# A helical minibinder on a Deinococcus phosphotransferase domain

The surface covered by this binder runs from a group of helices, where hydrophobic side chains lie among arginines, across to loops and strands that mix acidic residues with small nonpolar patches. It belongs to an aminoglycoside phosphotransferase domain-containing protein from Deinococcus.

Target sequence: MSAKRYFARHGLGVSGLRRAGAGFSNEVWLTDTAVLRLGQRTRHAHEARVACGALAAGVRTARPLYWGRGYGLWERLSDEAPVQVTPEVWKDVLDDLERLQSCPPLLRPRRPAPWRGDPEWTGRTQAQAGWTPTERAELGRLLGMPYPVTAPVFAHGDVYRLNLLVDGNGRYAGILDWGAAGWTALEAEVAVMDGPASALARWGSRLDPELRRRARLNLSLKVAGAGRAPFGVVRALLESG

The binder has 79 residues, arranged as four helices and a short tail.

Starting design: MSPFETVAAAFREQLAETRRHPDSLGELKRLNFLLGLALFILENTRGAKRERVARAFEELKREFVALARTSPAFRARRR

Predicted structure:
């Protein structure tokens, strides 16, 4: 089905229709008023439910419009991702994250499972990276270690500059992409942030430094599993601090 | 090679790859991730080394910002 047909199915105009740049898991099309995300592996209905819950909690985010098998249509916000995220924007982001924590979407809490590499994914990573048998064994052990999560929060899960919006004055305008949202450790929410200083200052007493380091390690292993980072990057993280 | 130097080298390799694929959100996300890892190492650096690592980090950050300001993938980020 062409991108135009998805908009037409729901009575949306196609003025300004163009394909956005390449995405990871979704093909993205824009009109003047809406965003079409196409992807068979994306849980479009789930992301829409989470976004609706976030909106109800007072979080600034795009409203889901329509969705179905393999697609989602979203309100287009005219603002842009910030190249640099100021402390003032981080303050507003954290306020929204606290709103989400205080009034989470109506989803059942789940104990976060430790991130575990798919055996096929792990094999691809090891083959691409040229890792030794010892390094592969250590990676397997680290991927299997659980997060000890004693006080989970409902997290956005992917808070970094490319999912943030600022207006023409550089002020916070919202947060996008609910695909990683769910109940998890607060340390995991912070570990993704590409400017964690404000979160560390505000939430520091709630954060276990070792759990934060382990959450960062799990993220680094995911990147290494995509075949781009040598095991030395993972080892550098293990040796830091 | 220090942990920071290892990450900085990986960042520069990824920067080149991201420039070769200016439409790729994936390459840009990986670059941003490596910058974040460099920041994490700086946060855990103490003593006399910290100022040197901080200056090196600022160099990586400047390179990221320069790329991001002109990146089609950055401006095409879905809403």
């Amino acid at each position: 089905m062409s991108a135009k047909r998805y908009f037409a199915r729901h009575g949306l105009g196609v003025s300004g229709l163009r394909r956005a740049g390449a995405g990871f898991s979704n093909e993205v099309w824009l009109t003047d008023t809406a965003v079409l995300r196409l992807g068979q592996r994306t849980r479009h209905a789930h992301e829409a439910r989470v976004a609706c819950g976030a909106l109800a909690a007072g979080v600034r985010t795009a409203r889901p419009l329509y969705w179905g098998r393999g697609y989602g249509l979203w309100e287009r916000l005219s603002d842009e991702a910030p190249v640099q995220v100021t402390p003032e924007v981080w303050k507003d982001v954290l306020d929204d994250l606290e709103r989400l924590q205080s009034c989470p979407p109506l989803l059942r809490p789940r104990r976060p499972a430790p991130w575990r590499g798919d055996p096929e994914w792990t094999g691809r990573t090891q083959a691409q990276a040229g890792w030794t048998p010892t390094e592969r064994a250590e990676l397997g052990r680290l991927l299997g270690m659980p997060y000890p999560v004693t006080a989970p929060v409902f997290a956005h899960g992917d808070v970094y500059r490319l999912n943030l919006l600022v207006d023409g004055n550089g002020r916070y305008a919202g947060i996008l992409d609910w695909g990683a949202a769910g109940w998890t450790a607060l340390e995991a929410e912070v570990a993704v942030m590409d400017g964690p200083a404000s979160a560390l200052a505000r939430w520091g007493s709630r954060l276990d430094p070792e759990l934060r380091r382990r959450a960062r390690l799990n993220l680094s292993l995911k990147v290494a599993g995509a075949g781009r980072a040598p095991f030395g990057v993972v080892r550098a993280l293990l040796e830091s601090g | 090679m220090s942990p920071f130097e290892t990450v900085a080298a990986a960042f520069r390799e990824q920067l080149a790859e991201t420039r070769r694929h200016p439409d790729s959100l994936g390459e840009l996300k990986r670059l941003n991730f490596l910058l974040g890892l460099a920041l994490f190492i700086l946060e855990n650096t103490r003593g006399a080394k910290r100022e040197r690592v901080a200056r090196a980090f600022e160099e990586l950050k400047r390179e990221f910002v320069a790329l991001a300001r002109t990146s089609p993938a950055f401006r095409a980020r879905r809403r």

Each step applies edits to the current lead, the best design so far, and is judged against it. All structures and binding effects described here are computed rather than measured, however believable they look.

## The patch around target V83 and L162

The first step, V65Q/F74K, underperforms the starting design in silico by a wide margin. Beforehand, binder V65 rests on target V83 and Q84, while F74, in helix 4, nestles among target A81, P82, V83, R161 and L162. The variant cannot be placed reliably, so its contacts are unknown. A lysine would probably sit poorly on this largely nonpolar patch beside an arginine, although either edit could contribute.

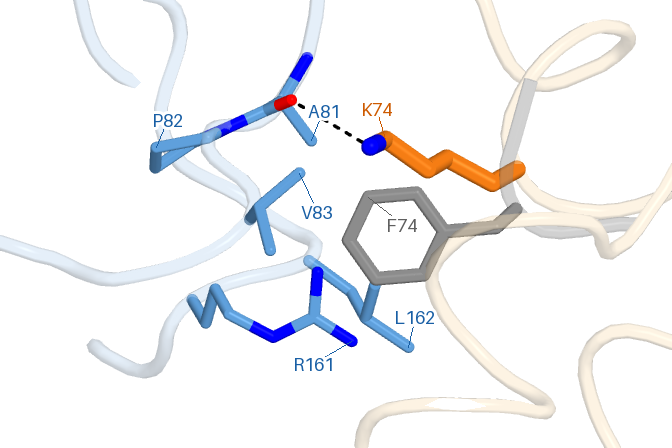
F74K beside target A81, P82, V83, R161 and L162, with the old side chain in gray, the new one in orange and target residues in blue. Only one of the repeated predictions is pictured each time, with dashes for its possible hydrogen bonds; the text follows the consensus of the predictions, so the two can differ.

L35V/F74L also underperforms heavily in silico. Binder L35 only grazes target R161, and valine makes no lasting contact. At position 74, leucine retains only target L162 from the patch that phenylalanine covers. Hydrophobicity alone may not replace the broad ring, though the valine, a poorer helix former than leucine, could share the blame.

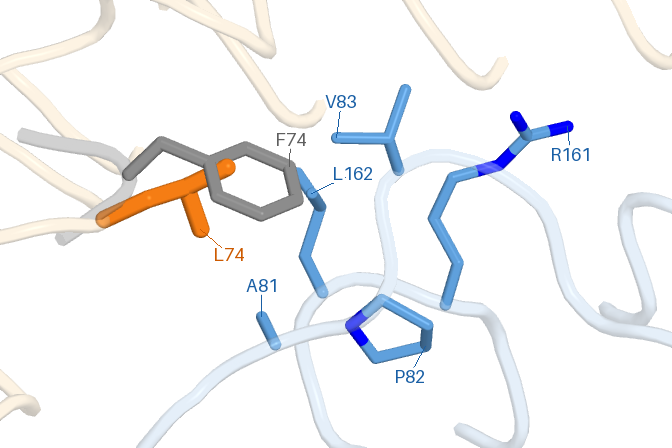
F74L among target A81, P82, V83, R161 and L162.

With F74P/R78G, the design falls far below the current lead in silico. The edits remove the F74 ring and the tail side chain that lies on target V28, and no dependable binding geometry emerges. Proline may also distort helix 4, while glycine could loosen the tail.

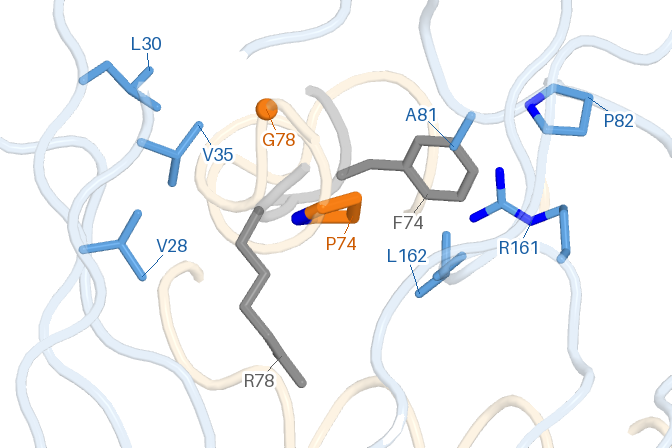
F74P/R78G with target V28, L30, A81, P82, R161 and L162.

## Helix 2 and the tail

F33L/L39M underperforms in silico. Binder F33 lies against target L219, S220 and V223, of which leucine keeps only V223. Methionine at 39 settles onto target P196, which leucine merely brushes, and binder L37 gains contact with target S220. These additions apparently fail to offset the cost, which cannot be assigned to either edit alone.

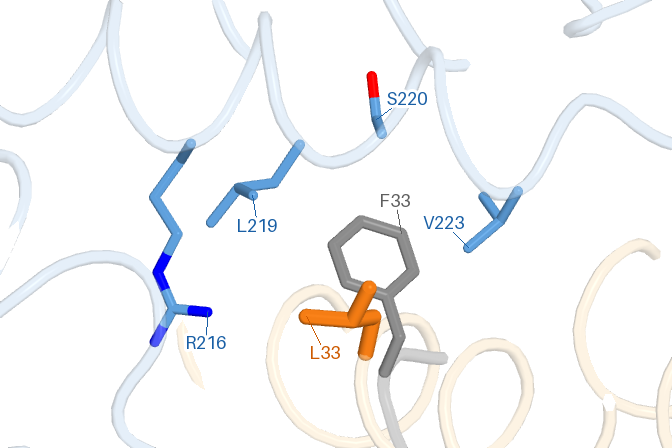
F33L facing target R216, L219, S220 and V223.

The next step, K29R/N32S, likewise underperforms in silico. Arginine preserves the lysine's salt bridge to target D158 and its contact with Y160, though not with F24. Binder N32 hydrogen-bonds to target R161 and D194, whereas the shorter serine reaches only D194. Binder F74 also loses target R161, and binder R69 loses target V83. A poorer hold on R161 is a plausible cause.

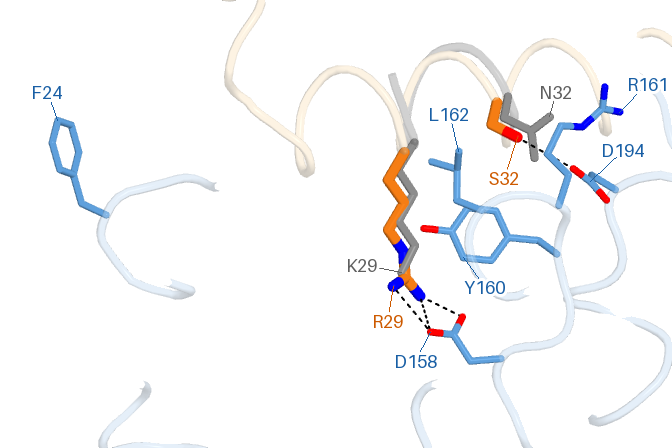
K29R/N32S near target F24, D158, Y160, R161 and D194.

L37D/R79M outperforms the starting design in silico and becomes the current lead, so both edits carry forward. Binder L37 touches target L237; aspartate keeps that contact, adds V233 and forms a salt bridge with target R216. A site that looks hydrophobic can suit a carboxylate when an arginine is within reach. In the tail, methionine extends the contact at target L176 to W74 and D177.

Elsewhere, binder F33 gains a backbone hydrogen bond to target R216 but leaves S220, and binder I41 meets target A236 and L237. The salt bridges of binder E27 and K29 lapse. Either edit, or both, may supply the predicted gain.

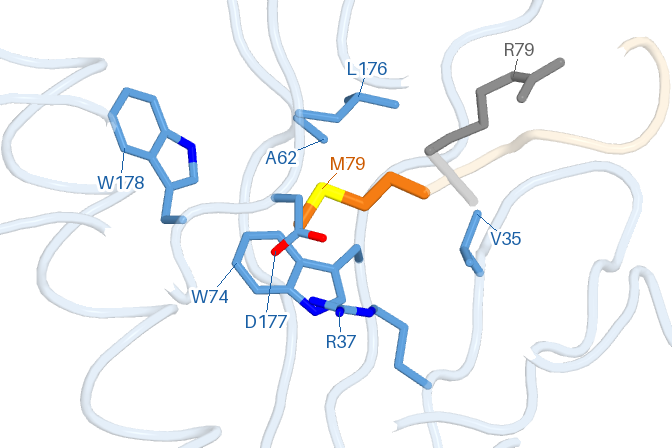
R79M beside target R37, W74, L176 and D177.

Against this new lead, N32W/R77K underperforms severely in silico. Tryptophan spreads over target Y160, V192 and D194 and still hydrogen-bonds to D194, but the bond to R161 is gone. Binder R77 donates hydrogen bonds to target N163 and the L162 backbone, while lysine lies instead against target S78 and D79. Extra contact surface seems a poor exchange for these directed polar interactions.

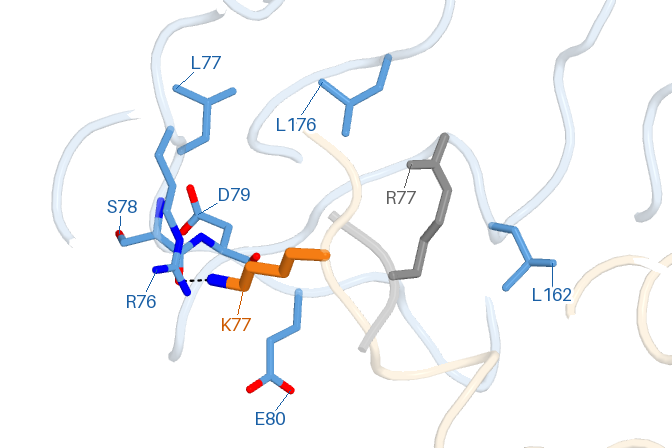
R77K with target S78, D79, E80 and L162.

E43Q/R77L performs on a par with the current lead in silico and is not kept. Glutamine gives up the salt bridge from binder E43 to target R212, and leucine loses the hydrogen bonds of binder R77 without finding a stable partner. Neither set of interactions appears essential, which points toward N32W as the likelier source of the preceding loss.

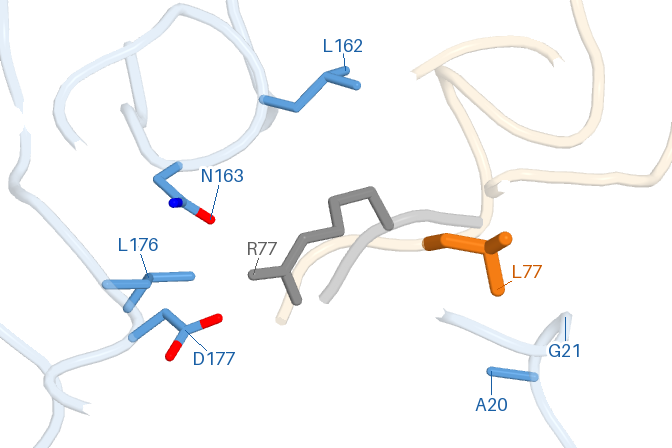
R77L near target L162, N163, L176 and D177.

P3E/N32Y underperforms markedly in silico. Like tryptophan, tyrosine at 32 leans on target Y160 and D194 and lets go of R161, despite making hydrogen bonds to the target backbone at V192 and D194. Glutamate at 3 retains the proline's contact with target A236 but brings a negative charge close to E239. New salt bridges from binder E17 and E27 to target R228 do not rescue the design. The aromatic replacements together suggest that position 32 suits a compact polar group, though repulsion may add to the loss here.

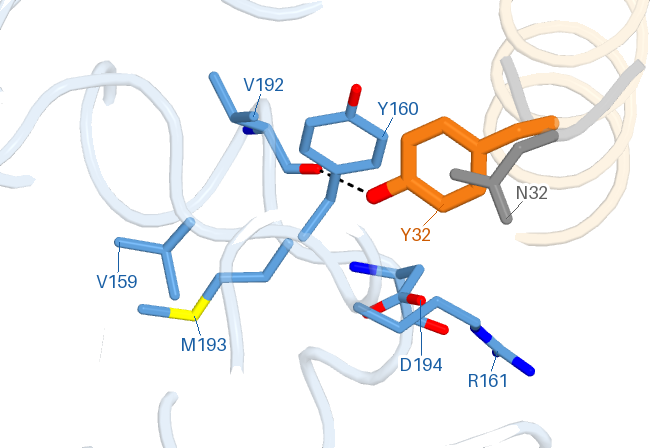
N32Y among target Y160, R161, V192 and D194.

## The rim around target F24, R228 and P196

K29Y/M79V leaves performance in silico about unchanged, and the current lead stays. Tyrosine lies against target F24 and Y160, as the lysine does. Valine at the tail's end loses methionine's contacts with target W74, L176 and D177 and only skims target L77. That terminal packing therefore looks dispensable, hinting that D37 matters more to the earlier gain.

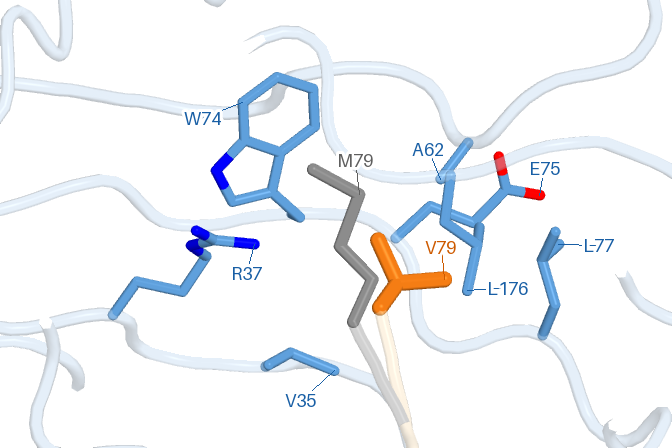
M79V with target R37, W74, L77 and L176.

R30Y/V65Y also roughly matches the current lead in silico and is set aside. Binder R30 hardly reaches target F24, whereas tyrosine lies across target V223, R228 and A229. Tyrosine at 65 keeps valine's partners, target V83 and Q84. Binder E27 regains its salt bridge, but binder I41 and R69 lose some packing. Both sites seem to accommodate a ring without an evident net reward.

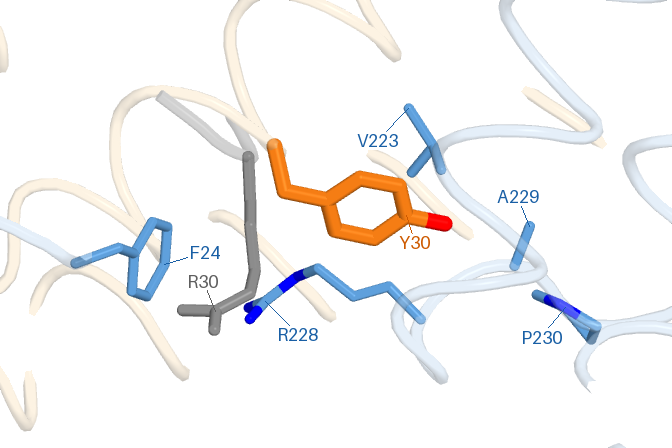
R30Y beside target F24, V223, R228 and A229.

For L25T/L39W, the result in silico is again level, and neither edit is retained. Threonine largely withdraws from target G23 and L162, while tryptophan rests on target P196 just as leucine does. Binder K29 recovers its salt bridge to target D158, and binder R77 loses its bond to the target L162 backbone. These changes may be minor or may cancel.

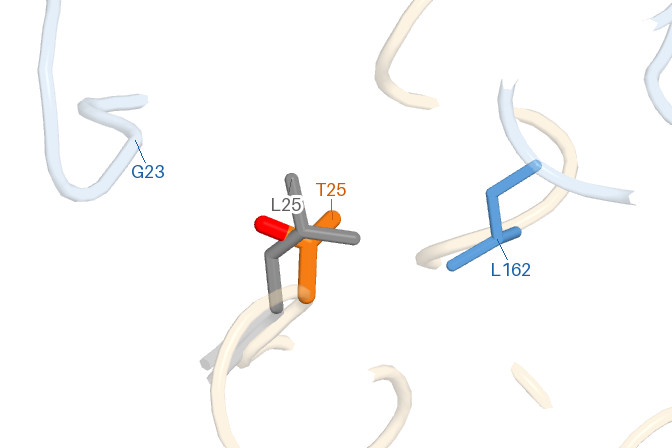
L25T next to target G23 and L162.

## Around target D194 and R161

G36E/V65L underperforms the current lead in silico. Leucine at 65 preserves the contacts with target V83 and Q84. Binder G36 makes only glancing contact with target R216, but glutamate presses against target D194 and hydrogen-bonds to the G195 backbone. Meanwhile, binder N32 loses its bond to D194. The likely difficulty is an acidic side chain crowding an acidic target residue and displacing an existing interaction.

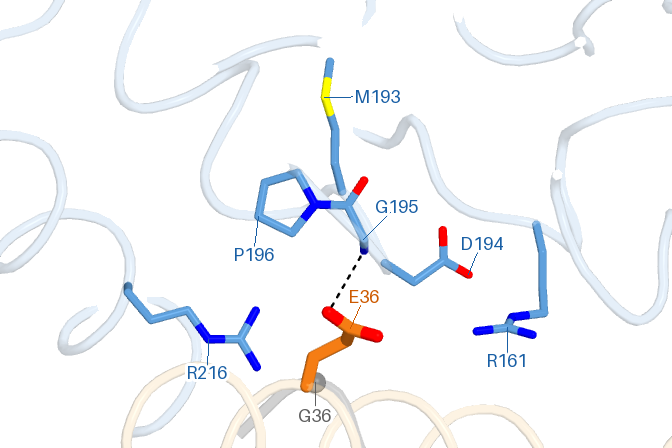
G36E near target D194, G195, P196 and R216.

L39H/F64L underperforms in silico as well. Histidine maintains the contact with target P196. In helix 3, however, binder F64 lies against target R161, which leucine scarcely reaches, and binder A68 parts from target V83. Aromatic faces pair well with arginine side chains, so losing this ring is a reasonable explanation, although a cost from the more polar histidine is not excluded.

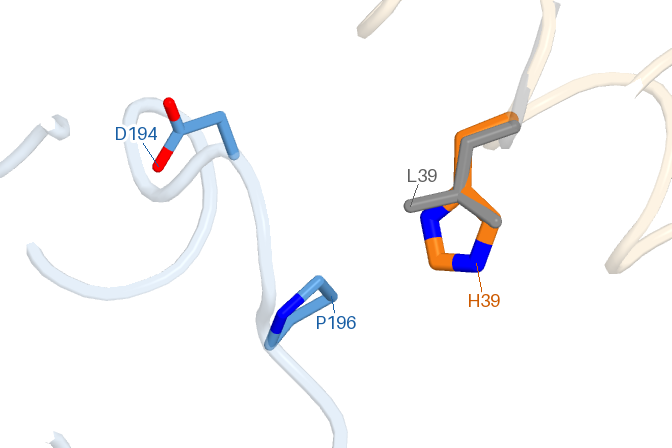
L39H beside target D194 and P196.

## The flanks at target D158, L30 and S240

K29R/R78Y outperforms the current lead in silico, and both edits are carried forward. Binder K29 touches target F24 and Y160; arginine forms a salt bridge with target D158 and both lies against and hydrogen-bonds to Y160. Its flat guanidinium group is well suited to engaging neighbouring partners. Binder R78 rests on target L30, close to the like charge of target R76. Tyrosine removes that repulsion while touching the area only lightly.

Binder E27 also pairs with target R228, and binder F40 reaches target L237. Because K29R earlier accompanies a loss alongside N32S, the serine now looks the more suspect partner, though the backgrounds differ and neither present edit is tested alone.

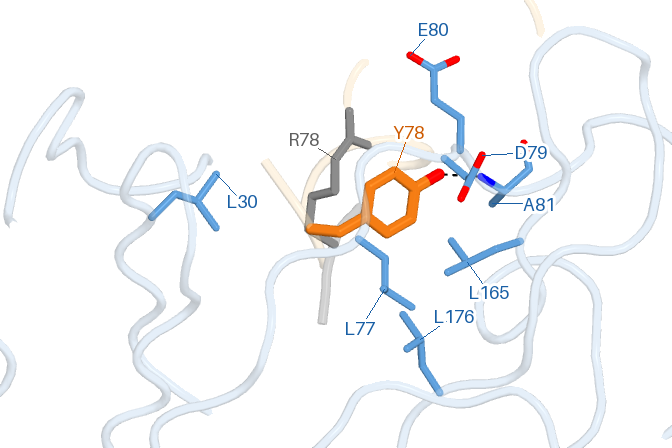
R78Y with target L30, L77, D79 and L176.

N44Q/K61D underperforms the updated lead in silico. Both positions are marginal before and after, with binder residue 44 near target S240 and binder residue 61 near target Q84, so their own contacts explain little. The aspartate also approaches target R161, and binder N32 loses its bond to that arginine, while binder F40 leaves target L237. The effect may be indirect.

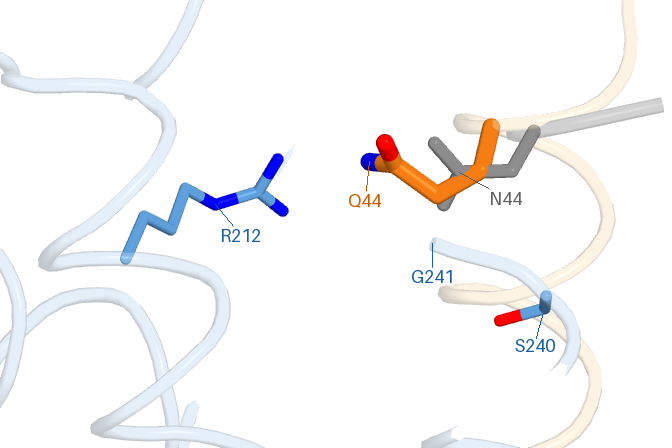
N44Q near target R212, S240 and G241.

## The centre around target Y160

N32Q/F74D underperforms by a large margin in silico. Glutamine keeps the amide's hydrogen bonds to target R161 and D194. Aspartate at 74 makes a salt bridge to R161 but abandons the ring's packing across target A81, P82, V83 and L162, and binder L28, F33 and F40 also lose contacts. Charge pairing probably cannot replace coverage of this patch, though the longer glutamine may carry its own cost.

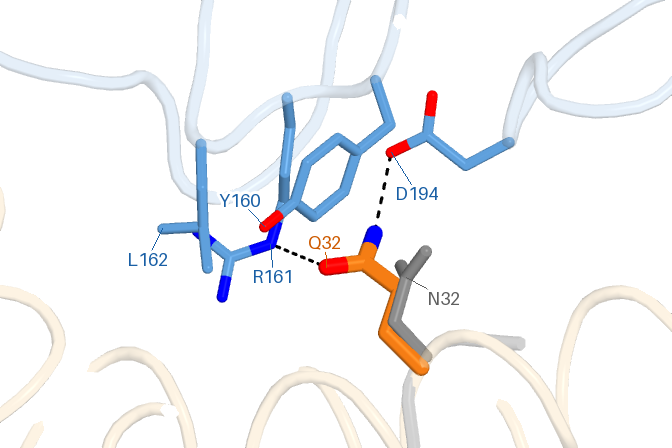
N32Q among target Y160, R161, L162 and D194.

L25F/F33V comes out about even with the current lead in silico and is not adopted. Phenylalanine at 25 keeps leucine's contacts with target F24 and L162. Valine at 33 loses target Y160, V192 and L219, but retains V223 and the backbone hydrogen bond to R216, and adds S220. A ring at 33 thus appears unnecessary in this setting, so smaller size alone is an incomplete account of the F33L/L39M result.

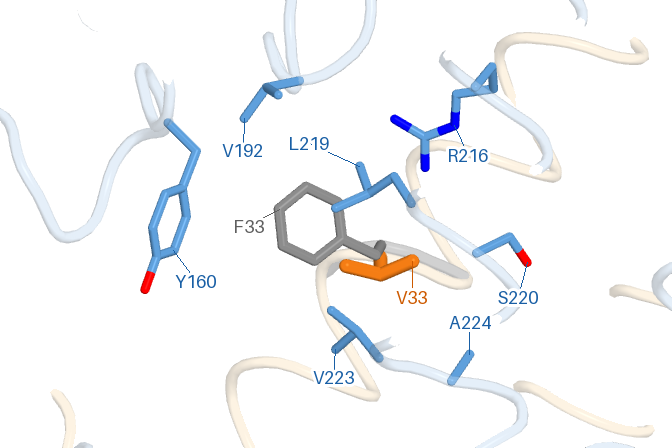
F33V facing target Y160, V192, R216, L219, S220 and V223.

## The interface as a whole

The best design carries K29R/L37D/R78Y/R79M. It far outperforms the starting design in silico, and its interface is predicted with confidence.

Final sequence: MSPFETVAAAFREQLAETRRHPDSLGELRRLNFLLGDALFILENTRGAKRERVARAFEELKREFVALARTSPAFRARYM

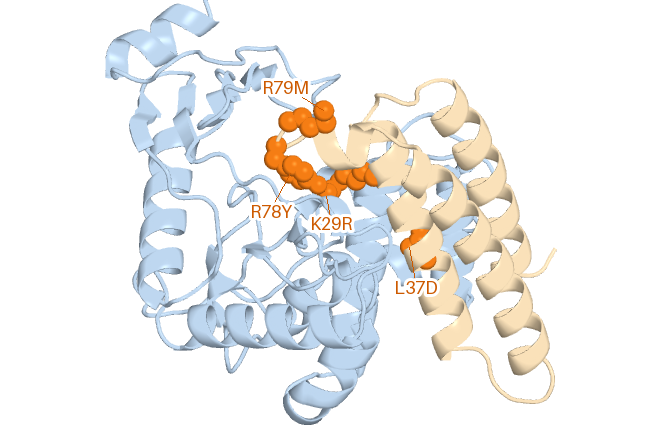
The whole final complex, with the target in pale blue, the binder in pale orange and side chains that differ from the start as orange spheres.

The predictions favor a binder that surrounds target R161, with phenylalanine at 74 covering the adjacent nonpolar patch, another at 64 lying against the arginine, and asparagine at 32 linking it to target D194. Along helix 2, they favor complementary charges: aspartate at 37 for target R216 and arginine at 29 for target D158 and Y160. A neutral residue at 78 may help near target R76. Since the edits come in pairs, each preference is an inference.

Binder positions 25, 30, 43, 77 and 79 appear more forgiving, and 33, 39 and 65 each accept at least one substitute. The changes to avoid, as modelled, are removing the ring at 74, placing a bulky aromatic or a short serine at 32, and putting an acid in place of the glycine at 36, next to target D194.